Designing a minibinder against a PhzF family protein

The target was a PhzF family phenazine biosynthesis protein from Prauserella shujinwangii, possibly a single domain of it. Its site comprised several strands and an adjoining helix, and the starting design was a minibinder of 76 residues.

Target sequence: MTGQKTGVRLHTVDAFAAEPFRGNPAGVVLLDSPADPAWMQAVANELGHADTAFVVVSEEPKPLRWFTPVTEVSLCGHATLAATHVLGGRQVFATRSGELRRLGRTELAGEQASPRGGVVRMALRGDRVTISGQAVTVTAGQLLG

Starting binder sequence: NELVAELTEDGEPAIHLDDDFPPFDSFGQTVRDLLREFRERRRSSPDPEALARFFVRELLDRLGLPGVAFEFVFED

Modelled complex:
């Protein structure tokens, strides 16, 4: 017997794109409380072709972690832009210790953008570097697992 | 570590690579280190625009965005 359950909010976003199905796909999962890392990895694996940002929205700064379909990584730029697009406003994210870039670059290359295109903007103003780009939400819903 | 992001006036998501941005590697290299190197080289570069494009590519690599097309704006 199955009943309806309130699920975990999930968005898929194409970063660096003005139109769906272009740019770099990313998953964005919005959590009301910290989640088990094994569960987060399983979710990212299920999504398959996108890196996934998991954000705990009940805390400030908001904890943010990134998973490829196969491993956690220490930084994923397009998934962060995707999360910012979904959340809106100004955000301060708490990231893990941060002094290590994980070896996810090979996995990012293996998930490299198809001929889907995409443009990232970078600005240097004084001592501030800003990376930006368009993003578009492709799906929005709830993860029921 | 803290990472600051926001929507620009045009509604685009943006990430700010400030002093609080985490180091890129196990040796502790930071955005500040790369900017210092860029500024030093720019002062004596015969082609500062080519140097800027190289710097942007290096930074995008470290952010996990190799091969993405980019636009670069340099403002004083």

The binder's first strand paired with the target backbone around Q91 and F93, its second around V129 and I131, and its third along V120, M122 and L124. Side chains from the first two strands met the target helix at T80, L81 and T84, while the binder's two helices covered hydrophobic residues such as target M122 and V129.

All complexes described here were modelled, so the outcomes are predictions rather than measurements. Each candidate carried several changes to the binder and was compared with the reference, the best design up to that point.

1. L7Y, D18W and D25Q together gave a predicted loss. At the end of the first strand, L7 had touched target T84 and G88 and hydrogen-bonded to the G89 backbone, whereas tyrosine kept only G88. W18 lay against target R128 but could not replace the aspartate's salt bridge. Loop position 25 made no lasting contact in either form.

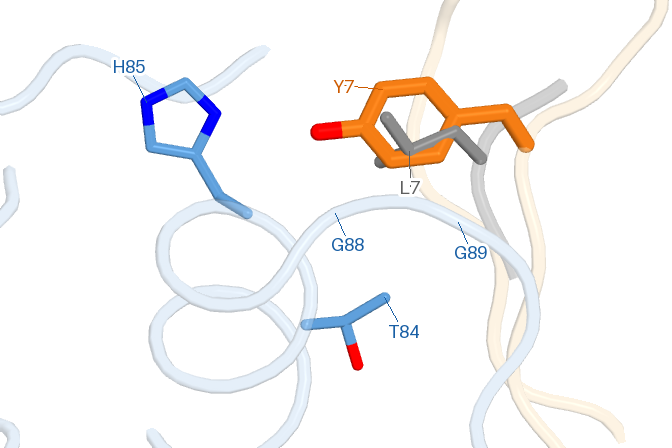
Binder change L7Y beside target T84, H85, G88 and G89, with the old side chain gray, the new one orange and target residues blue. Only one of the repeated predictions is pictured each time, with dashes for its possible hydrogen bonds; only those that persist from model to model count as bonds in the text.

2. The candidate with E6Y, P13L and F38W was expected to be a much weaker binder. It could not be placed reliably on the target. In the reference, E6 met target R90, F38 met L124, and P13 nestled against L81, T84, H85 and A135. Larger side chains may have crowded these places, though none was tested alone.

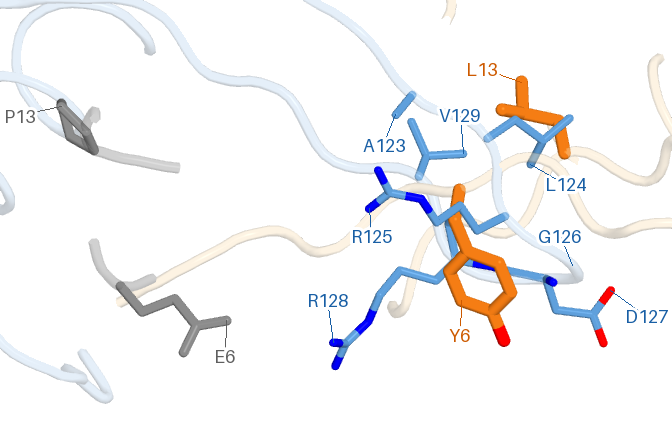
P13L and E6Y, with the candidate laid onto the reference pose and target residues A123 through V129 drawn.

3. Combining E6M, G64T and F70I brought a large predicted loss. The model settled on no dependable arrangement. Methionine removed an acid beside target R90, and isoleucine replaced a ring resting on target V120. G64 only grazed the target, but threonine may have restricted a loop that needed glycine's flexibility.

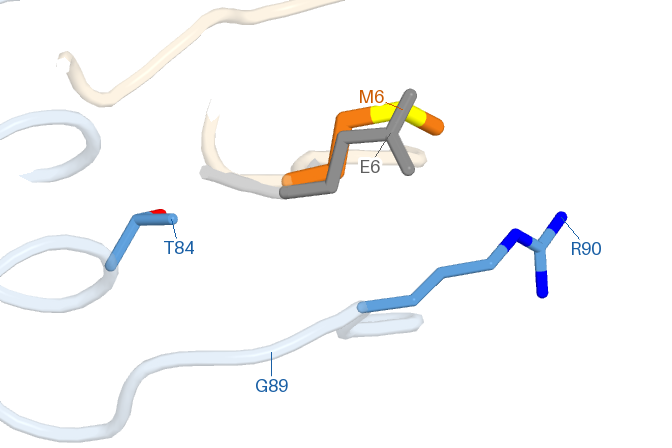
E6M near target T84, G89 and R90.

4. E2K, D25E and L63E made a poorer predicted binder, whose position on the target was uncertain. E2 had touched target P61 and V92, and D25 lay outside the interface. L63, in the second helix, had rested on target L75 and I131, so a charge on this hydrophobic patch was a plausible cause.

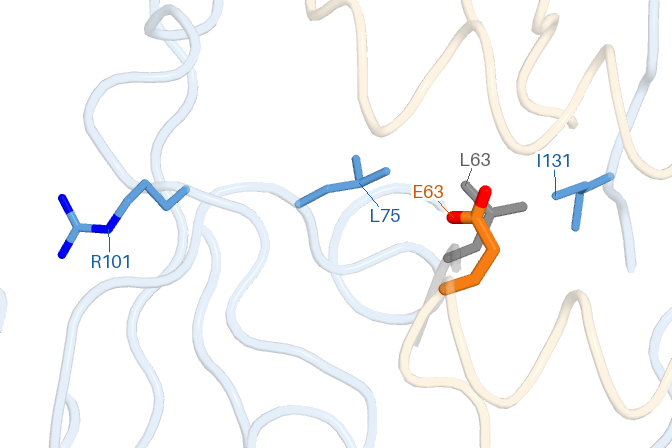
L63E with target L75, R101 and I131.

5. The set L3A, L60I and L65F was predicted to be very harmful. No convincing complex emerged. All three leucines had made nonpolar contacts with the target: L3 with W66, T80, F93 and T95, L60 with V120 and M122, and L65 with F16 and H78. The replacements stayed hydrophobic, which suggested that size and shape also mattered.

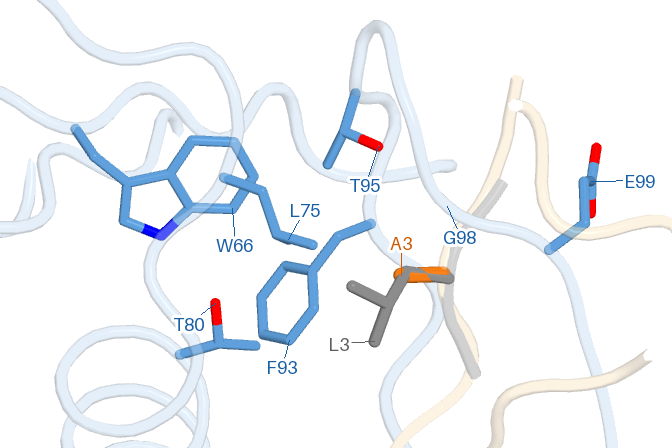
L3A among target W66, T80, F93 and T95.

6. With E6D, I15M and A69R, the binder was expected to be weaker. D6 still met target R90, M15 retained the isoleucine's contacts and added packing on I131, and R69 gained a backbone hydrogen bond to G118. Elsewhere, binder L7 lost target T84 and its bond to G89, and binder L17 stopped packing on V129. Those losses may have outweighed the additions.

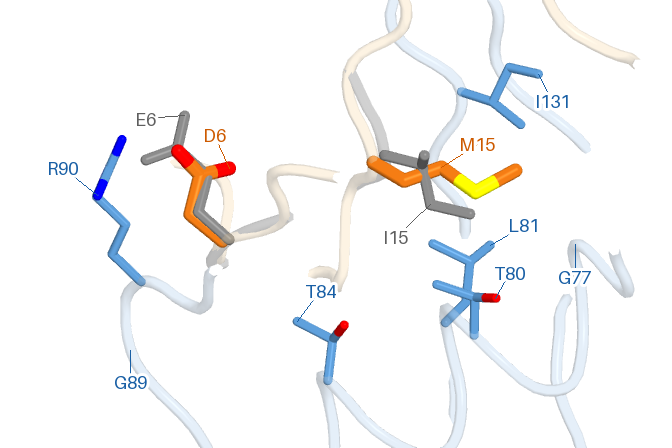
I15M and E6D with target G77, T80, L81, R90 and I131.

7. F24Y, L35D and A69S produced a predicted loss. L35, in the first helix, had covered target L124 and V129, but aspartate touched neither, and binder F38 also came away from L124. Placing a charge against these nonpolar residues probably cost more than S69 gained at target G118 and V119. Position 24 stayed clear of the target.

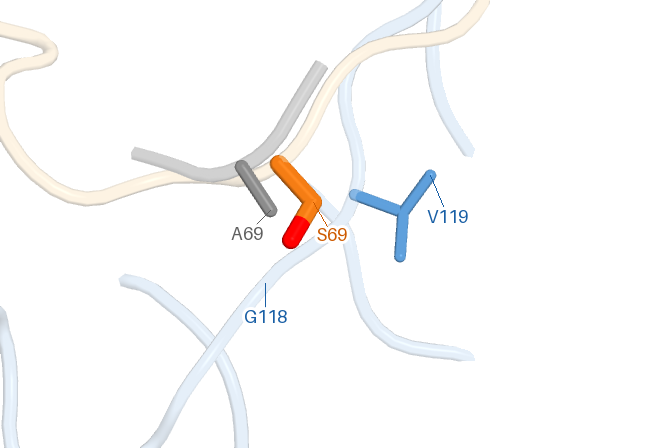
A69S next to target G118 and V119.

8. The changes D18W, L59R and D61Q were predicted to be harmful. The binder shifted, and W18 only brushed target D127 and R128, again without the salt bridge. R59 gave up the leucine's packing on target M122 and V129, a surface poorly suited to a charge. Position 61 had been peripheral from the start.

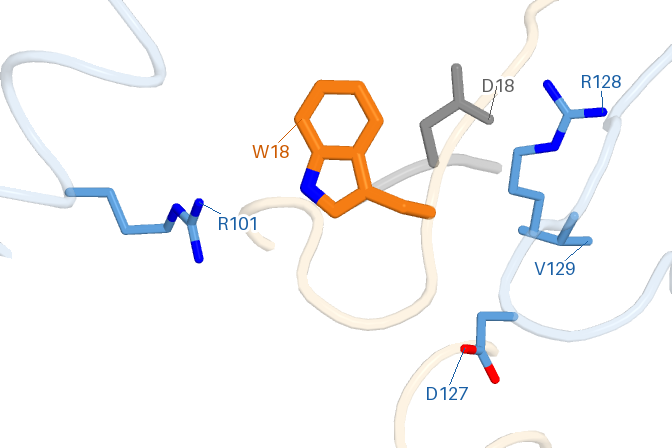
D18W near target D127, R128 and V129, with the reference laid onto the new pose.

9. A poorer predicted binder resulted from E12T, G64I and F70L. On the second strand, E12 had formed a salt bridge with target R121 and touched G133 and Q134, while the shorter threonine reached only G133. I64 grazed target N24, and L70 kept V120 and added G118. The reduced reach at position 12 may have contributed, as may the loss of binder L60's contact with target M122.

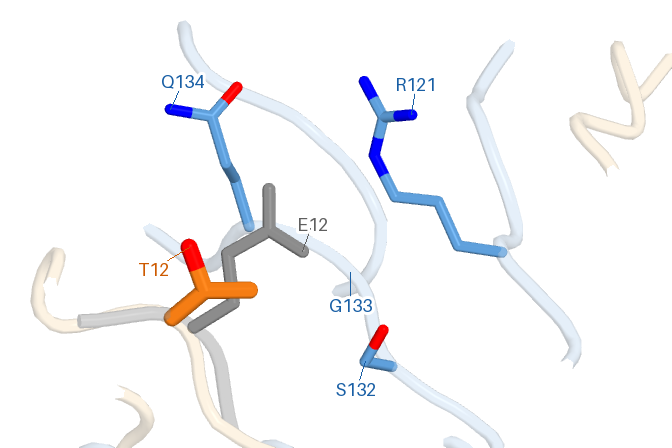
E12T facing target R121, S132, G133 and Q134.

10. For A5M, L60E and V68I, the predicted loss was large. The candidate had no well-defined place on the target. A5 had sat against target T84, where methionine might not fit, and L60E put a charge where leucine had covered V120 and M122. V68I enlarged another residue touching target V120.

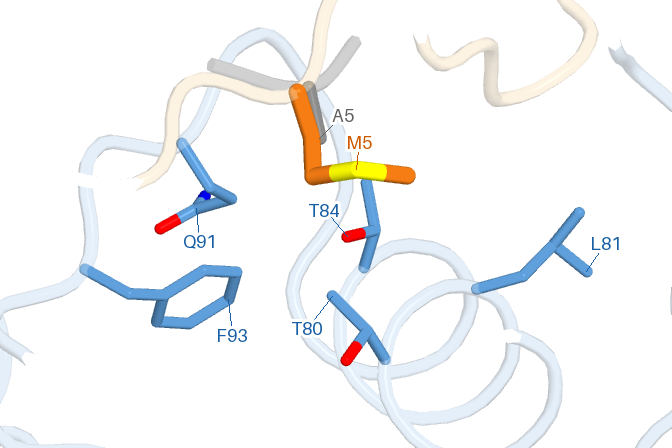
A5M with target T80, L81, T84, Q91 and F93.

11. E6D, L7R and F38M were expected to yield a weaker binder. The binder moved, with D6 still beside target R90. R7 hydrogen-bonded to the target H85 backbone but surrendered the leucine's contacts with T84, G88 and G89, and M38 scarcely reached L124. A new polar bond apparently did not repay the lost packing.

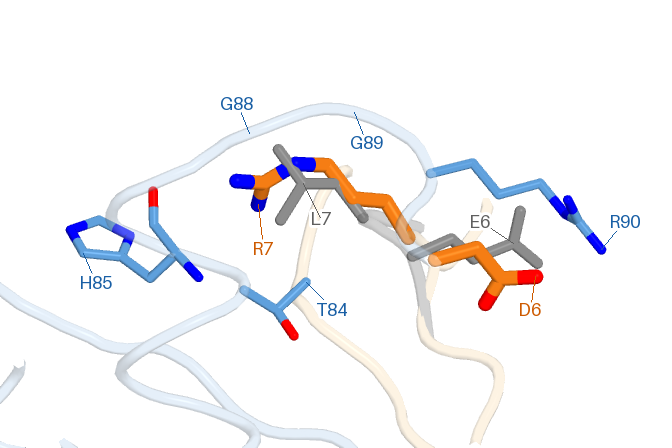
L7R and E6D near target T84, H85, G88, G89 and R90.

12. The candidate bearing E6D, L17V and L63K was a poorer predicted binder. D6 kept target R90, but the smaller V17 held V129 without reaching I131, and K63 left both L75 and I131. The binder shifted as well. Both charges tried at position 63 had now accompanied losses, consistent with a need for a nonpolar side chain.

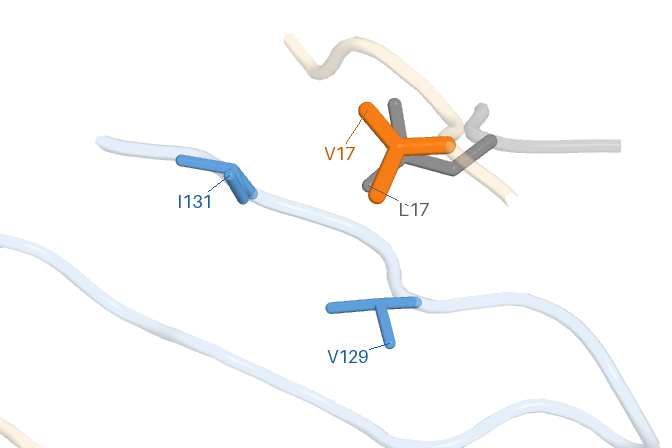
L17V against target V129 and I131.

13. E12W, L35I and V73D gave a large predicted gain. W12 traded the salt bridge for packing across target R121, S132, G133 and Q134, a surface that could suit a broad, flat ring. I35 kept target L124 and V129 and added D127, remaining hydrophobic where aspartate had lost contact. On the third strand, D73 preserved the backbone pairing with target M122 and L124 and added a hydrogen bond and a salt bridge to R125. Binder F74 also gained target M122 and A123. The credit could not be divided among the changes, and all three were carried into the new reference.

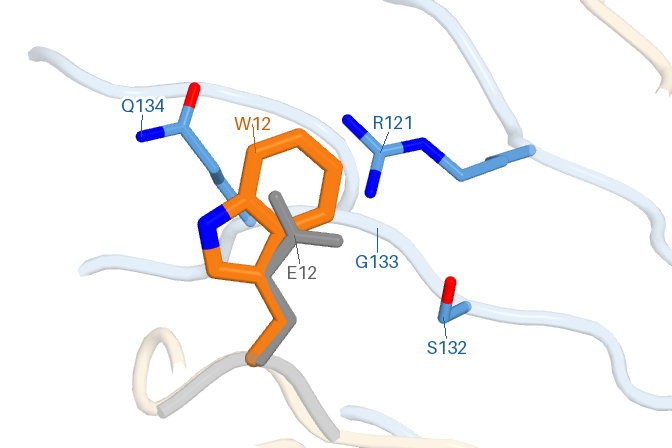
E12W facing target R121, S132, G133 and Q134.

14. Adding A5L, A14H and P66S to that reference was predicted to be very harmful. The complex could no longer be modelled with confidence. A5 and A14 had lain against target T84 and S132, and loop residue P66 against G110. As with methionine earlier, a larger residue at position 5 may have obstructed strand pairing, although the other changes could equally have been responsible.

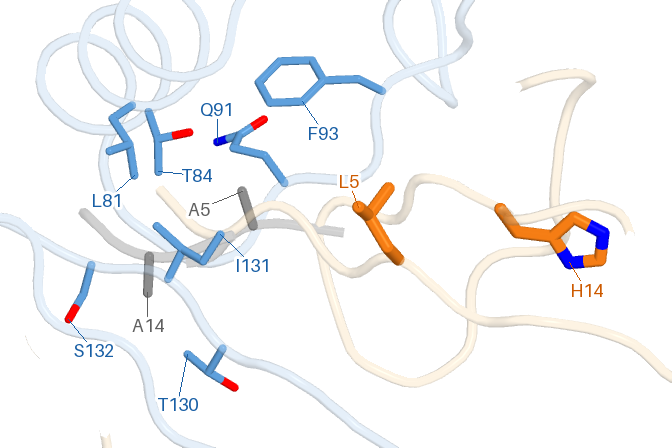
A5L and A14H near target T84, Q91, F93, T130 and S132, with the candidate laid onto the reference pose.

15. With N1S, S26A and E75D, the candidate was expected to be a stronger binder. S1 kept the backbone hydrogen bond to target T95, and position 26 remained away from the interface. D75 kept its contacts with target L124 and R125, but exchanged the R125 salt bridge for a hydrogen bond to the G126 backbone. These small differences did not clearly explain the result. This candidate became the reference.

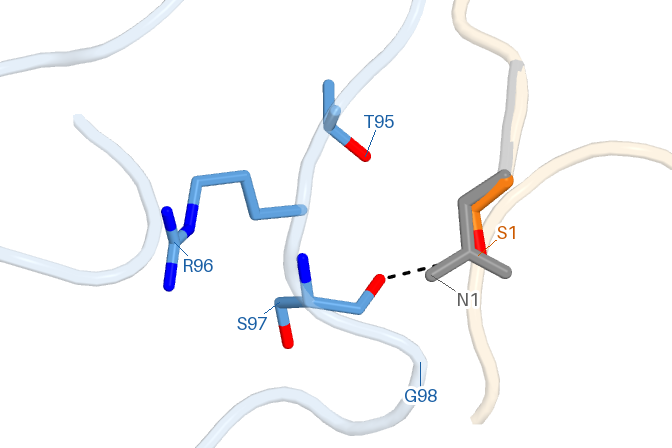
N1S alongside target T95, R96, S97 and G98.

16. W12E, A69V and D75E led to a predicted loss. E12 recovered its salt bridge with target R121 at the expense of the ring's packing, and E75 lost the bond to G126. V69 added contact with target V119, while binder L3 stopped packing on F93. The result supported tryptophan at 12 and aspartate at 75 without isolating either, since every candidate altered at position 69 had also fared poorly.

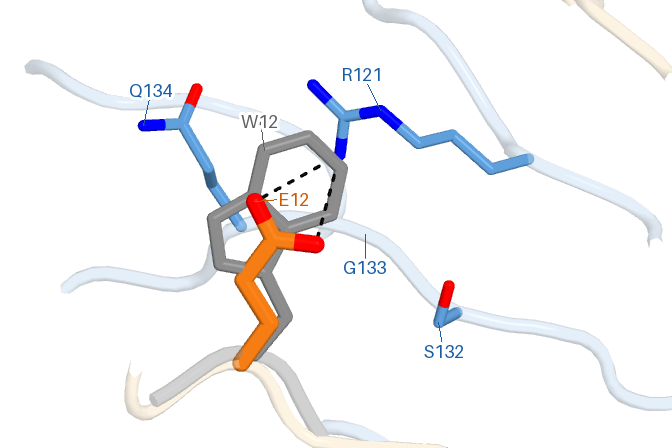
W12E with target R121, S132, G133 and Q134.

Candidate 15 was the best design overall, carrying N1S, E12W, S26A, L35I, V73D and E75D. It was a much better predicted binder than the starting design, and its interface was modelled with confidence.

Final binder sequence: SELVAELTEDGWPAIHLDDDFPPFDAFGQTVRDLIREFRERRRSSPDPEALARFFVRELLDRLGLPGVAFEFDFDD

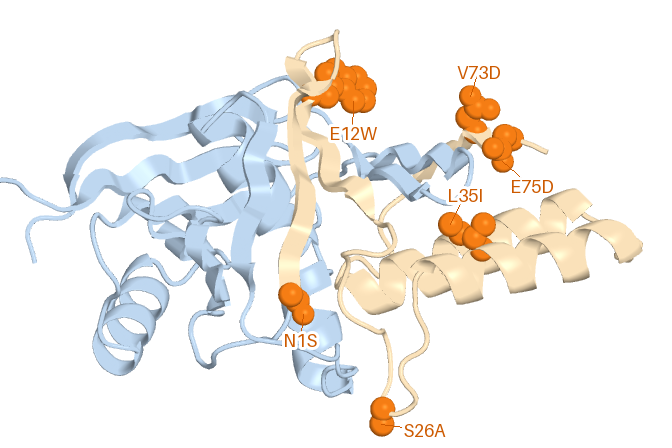
The whole final complex, with the target pale blue, the binder pale orange and side chains that differ from the start as orange spheres.

The predictions favored a binder that paired three strands with the target backbone and covered the surface between them with well-fitted nonpolar side chains. On the first two strands, this meant leucine at binder positions 3, 7 and 17, proline at 13, isoleucine at 15 and a small alanine at 5. Binder I35, F38, L59, L60 and L63 covered target L75, V120, M122, L124, V129 and I131. At the rim, the favored design placed tryptophan at 12 against target R121, aspartate at 18 beside R128, and aspartates at 73 and 75 near R125 and G126.

The predictions argued against charges at binder positions 35, 59, 60 and 63, bulk at 5, and replacing L7 with tyrosine or arginine. No candidate that altered E6 or A69 improved either. Because changes always came in groups, these preferences remained inferences about individual positions.